The starting design was a 70-residue, three-helix minibinder set against a gene transfer agent protein from Rhodobacterales. All structures and binding effects described here came from computation, not measurement.

Target sequence: MSASEEVQNLIQTTLRADAEVGSIVGDRIYDQAPPGTSRIYPDITFGPSDYAPENLQCLTSREETFQLDCWTRDHGRLASCRVLVDAVKDALHNADLSLSTNALVLIQVEQVRVFRDPDGLTGHGVIQVTASVEEAA

Starting binder sequence: SKDEEELEQMNEEQLEALIALRERMIAGLREIEAEKGPTANSAGWIEFLERRLARARAMLARKIAERKNQ

Modelled complex:
């Protein structure tokens, strides 16, 4: 399992287990959200992430970067999206977490943005997460 | 060591990126220590990363010197 896959799984598991995030989205944390008729808001999806070429995965110090997208619908109001984004940040930023194969040095929320989607109804929170990984053992 | 072997294969741009990464890791660990106190592993990680950072900085200096002597 690549470091990127291991970290993504850790993020998903951590958020599903977090009391506040779970109270808002339940288990609705997806790599790909269900189609629109089956989609329930609020939810969280994984966005684009950077992948290193195979040969760069052998570097002793690595930074894995992930985008999390928080999605809310509250008649165009953004307050509920900000609450969800803050809960995700609180669950992940500098959290004492462990990977099974690689060594997780730290995990940090680097940037948070909240805005209204073009439909005028959907709140969209964008969270950039980095995980610093070492081949220590 | 594996770290030293990988460093030798890196160009200046890659070494600069690695140095910045190791600096950010150390800074993040020190931030945790400032807020919550030393953790079970934070001092060990800082010591380990400072050694690797010093090696990367030395390799970059060597590569710069080699380029300027051509």
């Amino acid at each position: 399992m690549s470091a990127s896959e291991e970290v993504q799984n850790l993020i998903q598991t951590t958020l599903r287990a977090d009391a506040e995030v779970g109270s808002i989205v339940g288990d609705r944390i997806y790599d790909q959200a269900p189609p629109g008729t089956s989609r329930i808001y609020p939810d969280i999806t994984f966005g684009p992430s950077d992948y290193a070429p195979e040969n760069l995965q052998c570097l002793t110090s690595r930074e894995e970067t992930f985008q999390l997208d928080c999605w809310t619908r509250d008649h165009g109001r953004l307050a509920s999206c900000r609450v969800l984004v803050d809960a995700v940040k609180d669950a992940l930023h500098n959290a004492d977490l462990s990977l099974s194969t690689n060594a997780l040095v730290l995990i940090q929320v680097e940037q948070v943005r909240v805005f209204r989607d073009p439909d005028g109804l959907t709140g969209h929170g964008v969270i950039q997460v980095t995980a610093s990984v070492e081949e220590a053992a | 060591s594996k770290d030293e072997e990988e460093l030798e294969q890196m160009n200046e741009e890659q070494l600069e990126a690695l140095i910045a990464l190791r600096e950010r890791m150390i800074a993040g660990l020190r931030e945790i220590e400032a807020e919550k106190g030393p953790t079970a592993n934070s001092a060990g990680w800082i010591e380990f990363l400072e050694r690797r950072l010093a090696r990367a900085r030395a390799m970059l200096a060597r590569k710069i010197a080699e380029r300027k002597n051509q």

Helix 1 lay against the target's C58–T60 loop. Helix 2 crossed the neighboring strands, with L21 on target S61–E63 and M25 and L29 on target L106 and V105. From helix 3, W45 covered target A103 and V105, while F48, L49 and R52 gathered around target E134.

## Trial 1: K2M/R22T

After K2M/R22T, the modelled interface was more stable. Position 2 traded a salt bridge with target E135 for packing on target L59, and T22 lost the arginine's hydrogen bonds to target T60 and S61. Elsewhere, A17 met target L56, and E35 and K36 hydrogen-bonded to target N94, perhaps outweighing the losses. This variant became the reference.

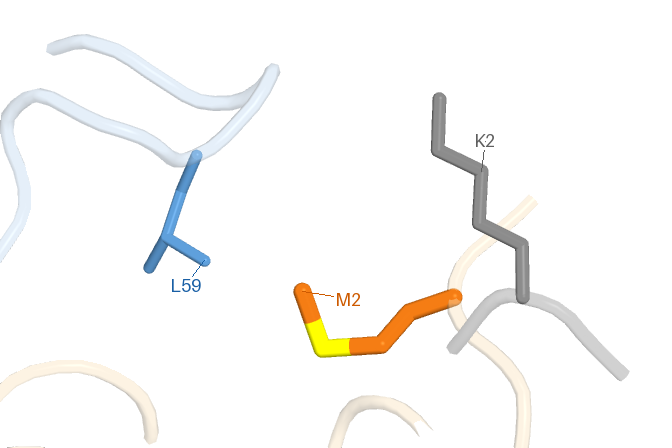
K2M near target L59, with the old binder laid onto the new pose, the old side chain gray, the new one orange and target residues blue. Here and below, any dashes link polar atoms that lie close in one sampled model; the text goes by what most predictions agree on, which may be fewer bonds.

## Trial 2: A17L/L21N/E31N/E35S

With A17L/L21N/E31N/E35S, the binder was expected to bind less tightly. L17 did not keep the alanine's contact with target L56, and N21 only grazed target S61 and E63. The shorter N31 and S35 lost the hydrogen bonds to target Q108 and N94. Helix 2 had loosened at four points, so no one mutation could be blamed.

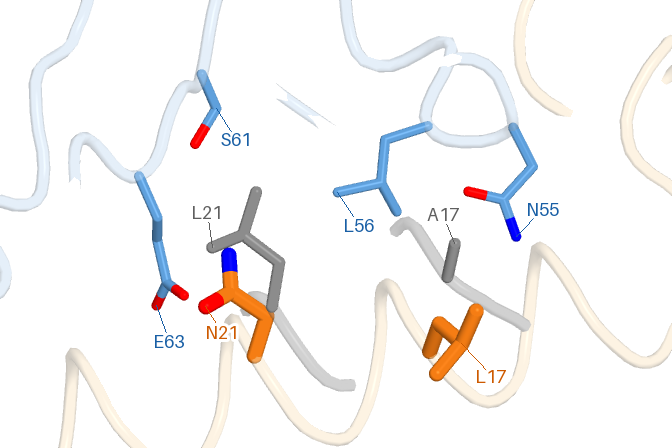
L21N and A17L with target N55, L56, S61 and E63.

## Trial 3: M2K/L21K/T22R/G28Q

M2K/L21K/T22R/G28Q was computed to be favorable. The pose shifted, and the two restored residues formed salt bridges, K2 with target E135 and R22 with target E134. K21 hydrogen-bonded to target S61 and paired with target E63, while Q28 packed on target L106, which glycine had hardly reached. Three added positive charges plausibly suited this acidic surface. All four mutations passed into the new reference.

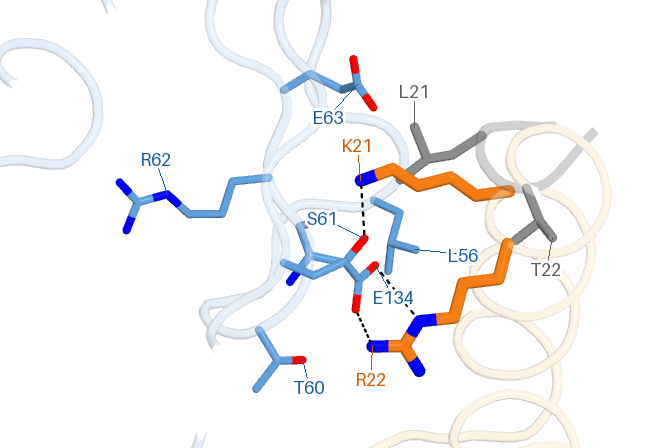
L21K and T22R with target T60, S61, E63 and E134.

## Trial 4: F48Y

Predicted affinity for the F48Y variant fell sharply. Tyrosine still packed on target E134 and added a hydrogen bond to the backbone of target E135. However, K21 lost its salt bridge, and T39 and A40 lost their hydrogen bonds to target D96. Accommodating the hydroxyl may have pulled the binder away from contacts worth more.

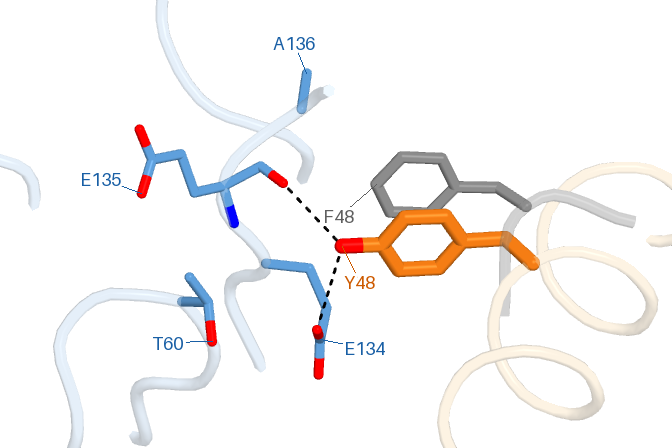
F48Y beside target E134, E135 and A136.

## Trial 5: M10Y

M10Y left the modelled interface less stable. Both side chains, in the loop after helix 1, packed on target C58, so the contacts did not explain the drop. A rigid ring may simply fit there less well than flexible methionine.

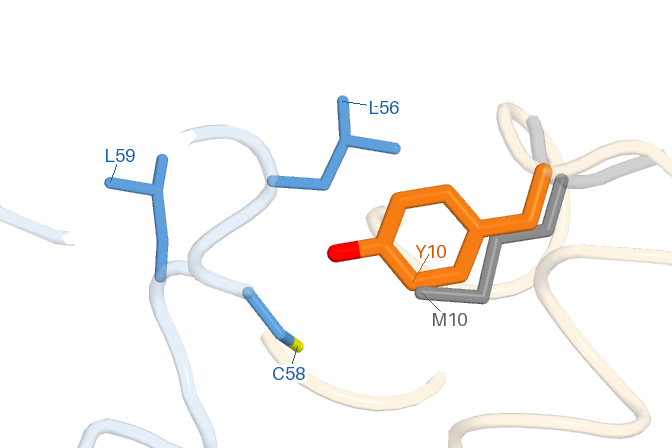
M10Y with target L56, C58 and L59.

## Trial 6: T39I/L49M

With T39I/L49M, the binder was expected to bind far less tightly, and no reliable pose emerged. In the reference, T39 hydrogen-bonded to target D96 and L49 packed on target E134. Isoleucine lacks the hydroxyl for that bond, but the methionine could equally have been responsible.

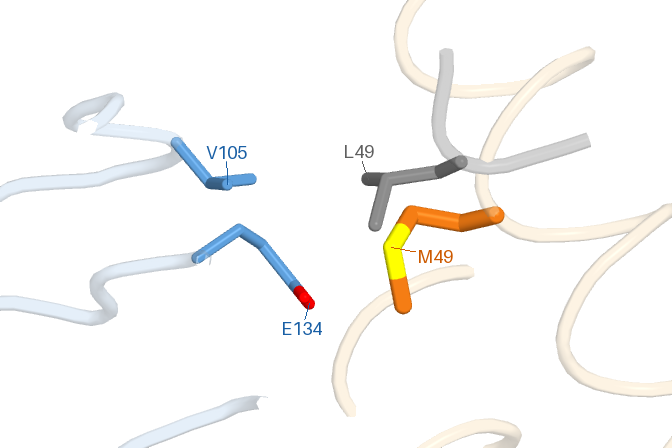
L49M near target V105 and E134.

## Trial 7: F48L

F48L was predicted to be favorable. Phenylalanine had packed on target E134, whereas leucine scarcely touched it, so added contact was not the explanation. Taken with the tyrosine result, this suggested that a smaller aliphatic side chain lets helix 3 sit more comfortably beside the acidic end of the strand. L48 joined the reference.

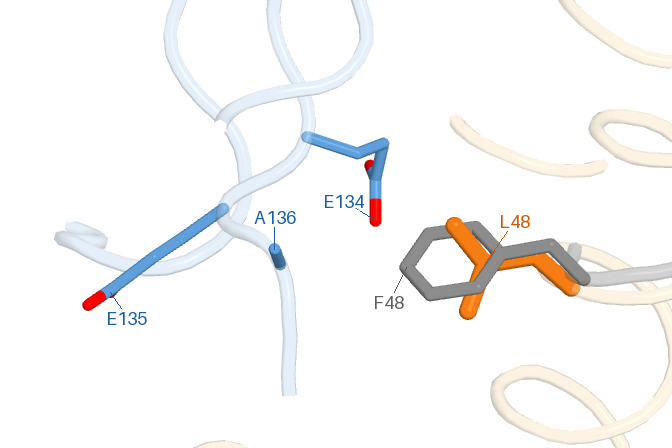
F48L beside target E134, E135 and A136.

## Trial 8: K21L

Predicted affinity for the K21L variant dropped steeply. Leucine packed across target L56 and S61–E63, but could not replace the lysine's hydrogen bonds to target S61 or its salt bridge to target E63. The binder's D3 also came close to the like-charged target E134, and T39 and N41 lost hydrogen bonds to target D96. Broader packing apparently could not make up for the charged amino group.

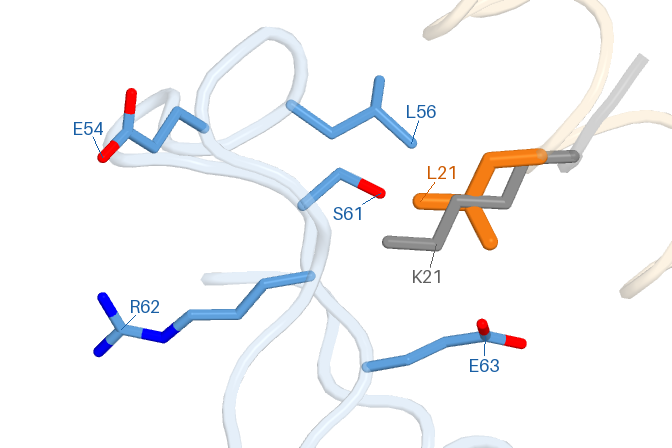
K21L with target L56, S61, R62 and E63.

## Trial 9: K68L

After K68L, the modelled interface was about as stable as before. Neither residue, near the end of helix 3, made lasting contact with the target, which probably explains the indifference. The reference kept K68.

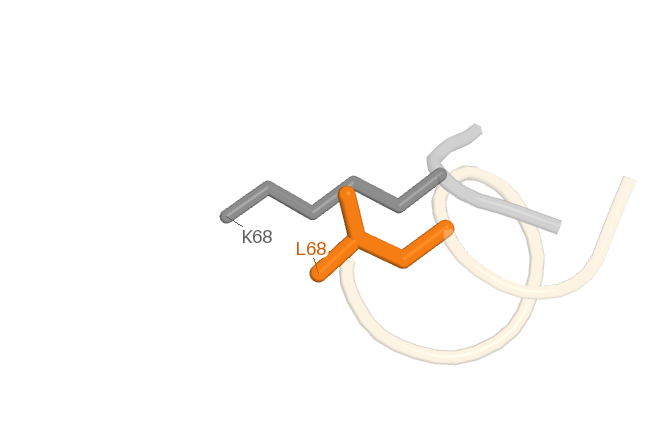
K68L, with no target residue near enough to be drawn.

## Trial 10: R22Y/N41R

With R22Y/N41R, the binder was expected to bind much less tightly. Y22 gave up the arginine's hydrogen bond to target T60 and salt bridge to target E134, and only brushed target L59 and S61. R41 replaced the asparagine's hydrogen bonds to target D96 with a salt bridge and reached the backbone of target L97 and L104. Meanwhile, helix 1 lost polar contacts with target T60 and E135. The losses apparently dominated, though the two mutations could not be separated.

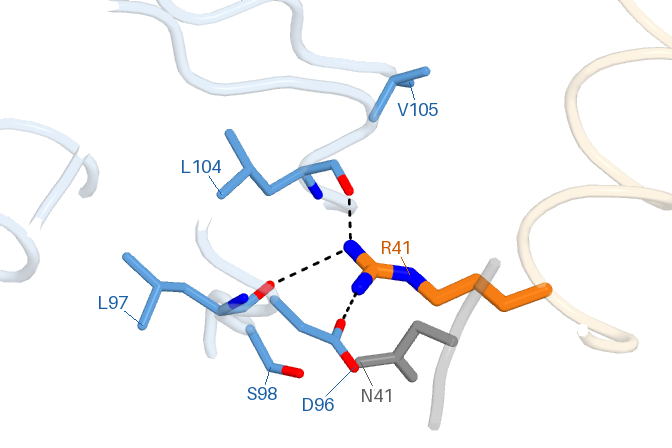
N41R with target D96, L97, S98 and L104.

## Trial 11: R52K

R52K came out as favorable in the prediction. Lysine kept the salt bridge to target E134 and the hydrogen bond to the backbone of target E135, and added one to the backbone of target T60. Its compact amino group may fit better between these two segments. On helix 2, K21 lost its salt bridge to target E63 but engaged target N55 and L56, and R24 hydrogen-bonded to target N55. K52 was carried forward.

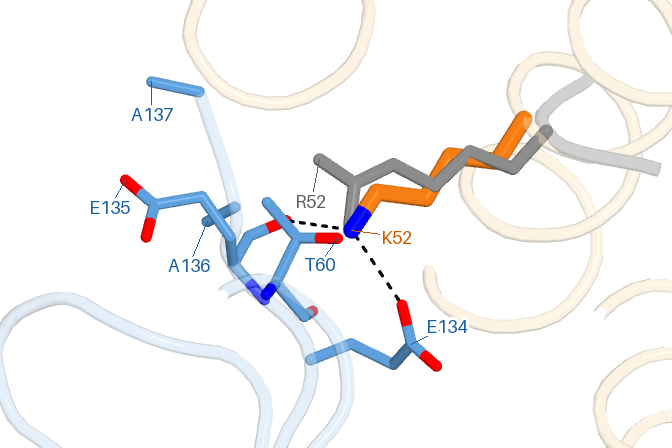
R52K with target T60, E134 and E135.

## Trial 12: Q28N

Predicted affinity for the Q28N variant went down greatly, and the binder could no longer be placed with confidence. Q28 had packed on target L106. Asparagine keeps the amide but is one methylene shorter, so reach may matter here, although without a dependable pose that remained a guess.

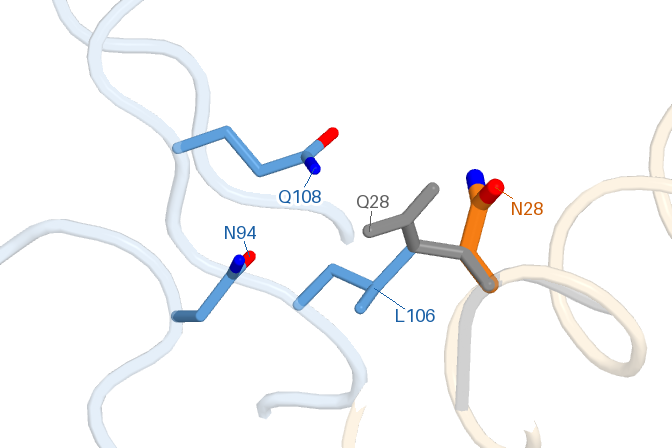
Q28N near target N94, L106 and Q108, with the variant laid onto the earlier design's pose.

## Trial 13: K21I

After K21I, the modelled interface was far less stable. Isoleucine packed on target S61–E63 but lost the hydrogen bonds to target L56 and S61. The pose shifted, and E6 lost contacts with target C58 and L59. Since the reference already lacked the salt bridge to target E63, this result and K21L together pointed to lysine's hydrogen bonding as the likely asset.

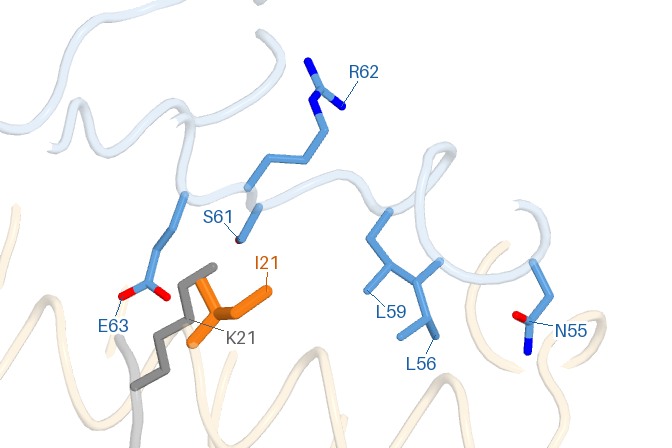
K21I with target N55, L56, S61 and E63.

## Trial 14: A17I/R22A/L29F/A40E

With A17I/R22A/L29F/A40E, the binder was expected to bind far more weakly, and its placement was uncertain. The mutations added bulk where A17 met target L56 and where L29 met target V105 and L106. They also removed the arginine paired with target E134 and put an acid where the backbone of A40 had bonded to target D96. Any of these could have contributed.

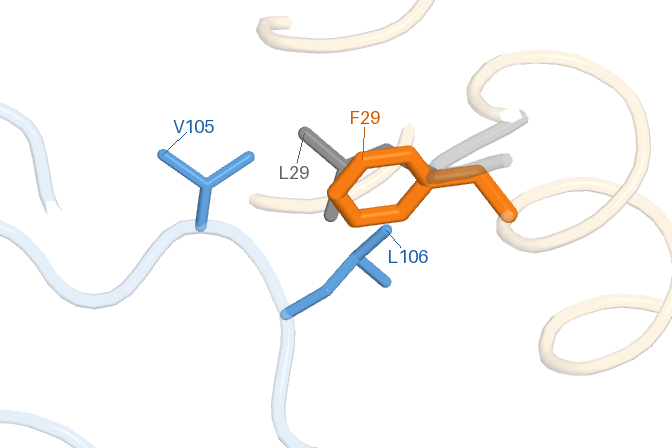
L29F near target V105 and L106.

## Trial 15: R24H

R24H had essentially no predicted effect. Histidine lost the arginine's hydrogen bond to target N55 and found no stable replacement, suggesting that this bond contributed little. R24 stayed in the reference.

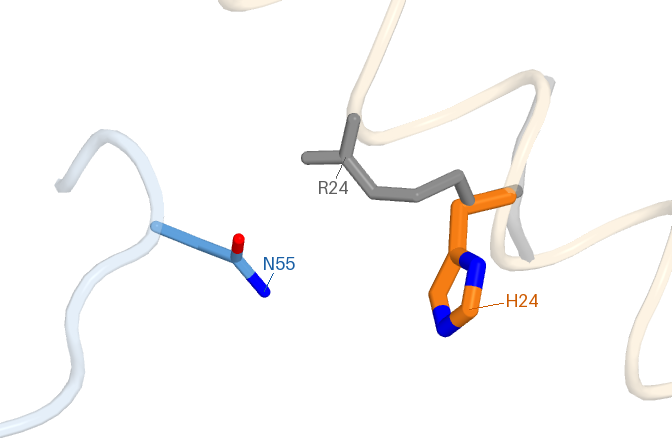
R24H near target N55.

## Trial 16: E6I

Predicted affinity for the E6I variant went down. Glutamate had lain along target C58–T60, hydrogen-bonding to the loop's backbone and to the T60 side chain, whereas isoleucine only packed on target L59. The binder's M10 and L18 also lost their packing. New polar contacts from K21 and Q28 apparently did not compensate for this weakened hold on the loop.

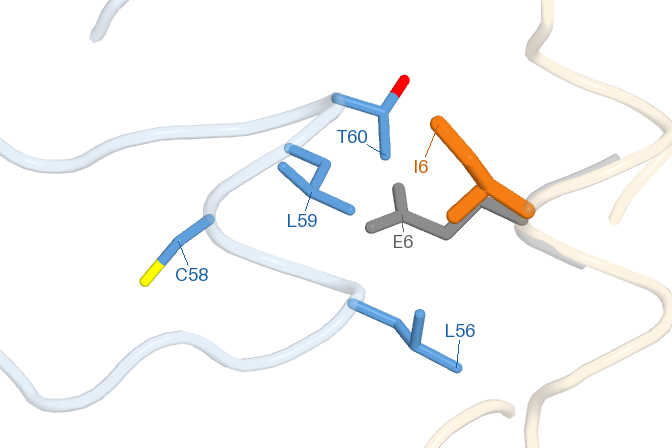
E6I with target C58, L59 and T60.

## Trial 17: E6K/L49K

After E6K/L49K, the interface was predicted to be much less stable, with no trustworthy pose. K6 reversed the charge of the residue holding the target's C58–T60 loop, and K49 put a charge where leucine had packed on target E134. Either could have done the damage, but placing a lysine near a target acid was evidently not enough.

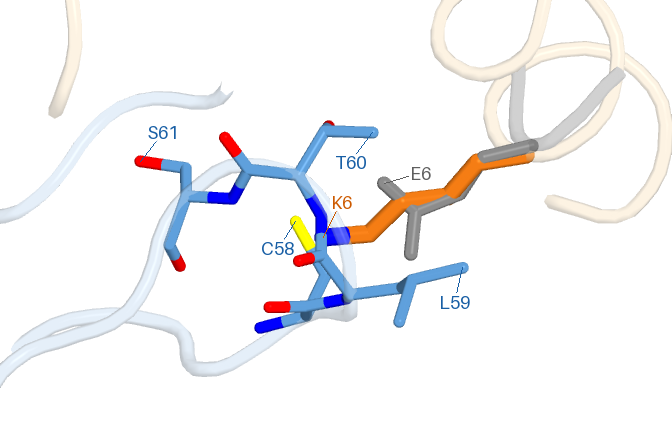
E6K near target C58, L59 and T60, with the variant laid onto the earlier design's pose.

## The final design and what the target wants

The best design was the reference from trial 11, with a confidently modelled interface and far better predicted binding than the start. Its net mutations were L21K/G28Q/F48L/R52K.

Final binder sequence: SKDEEELEQMNEEQLEALIAKRERMIAQLREIEAEKGPTANSAGWIELLERKLARARAMLARKIAERKNQ

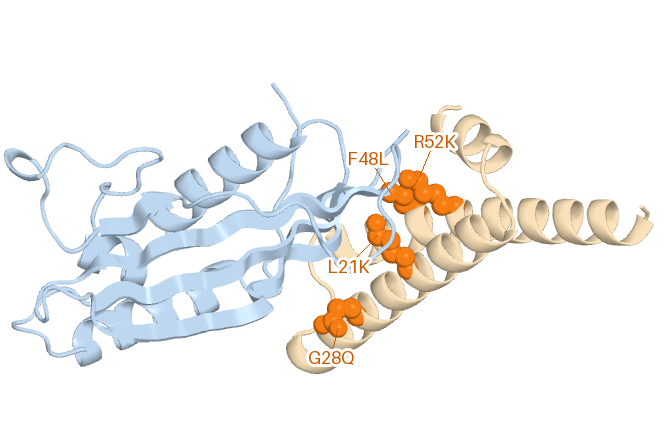
The whole final complex, with the target pale blue, the binder pale orange and the side chains that differ from the start as orange spheres.

The predictions favored a nonpolar center surrounded by well-placed polar groups. The binder's M25, L29 and W45 covered target A103, V105 and L106, though none was tested alone. The clearest preferences were lysine at 21 for hydrogen bonds to target L56 and S61, glutamine over asparagine at 28 against target L106, and glutamate at 6 along the target's C58–T60 loop. Around target E134, they favored lysine over arginine at 52 and leucine over an aromatic ring at 48.

Changes to R22 and L49 beside target E134, and to T39–N41 around target D96, came only in combinations, so keeping those residues is a more tentative recommendation. Positions 24 and 68 tolerated the substitutions tried. The predictions argued against tyrosine at 10 or 48 and, most consistently, against trading the hydrogen-bonding side chains at 6 and 21 for hydrophobic ones.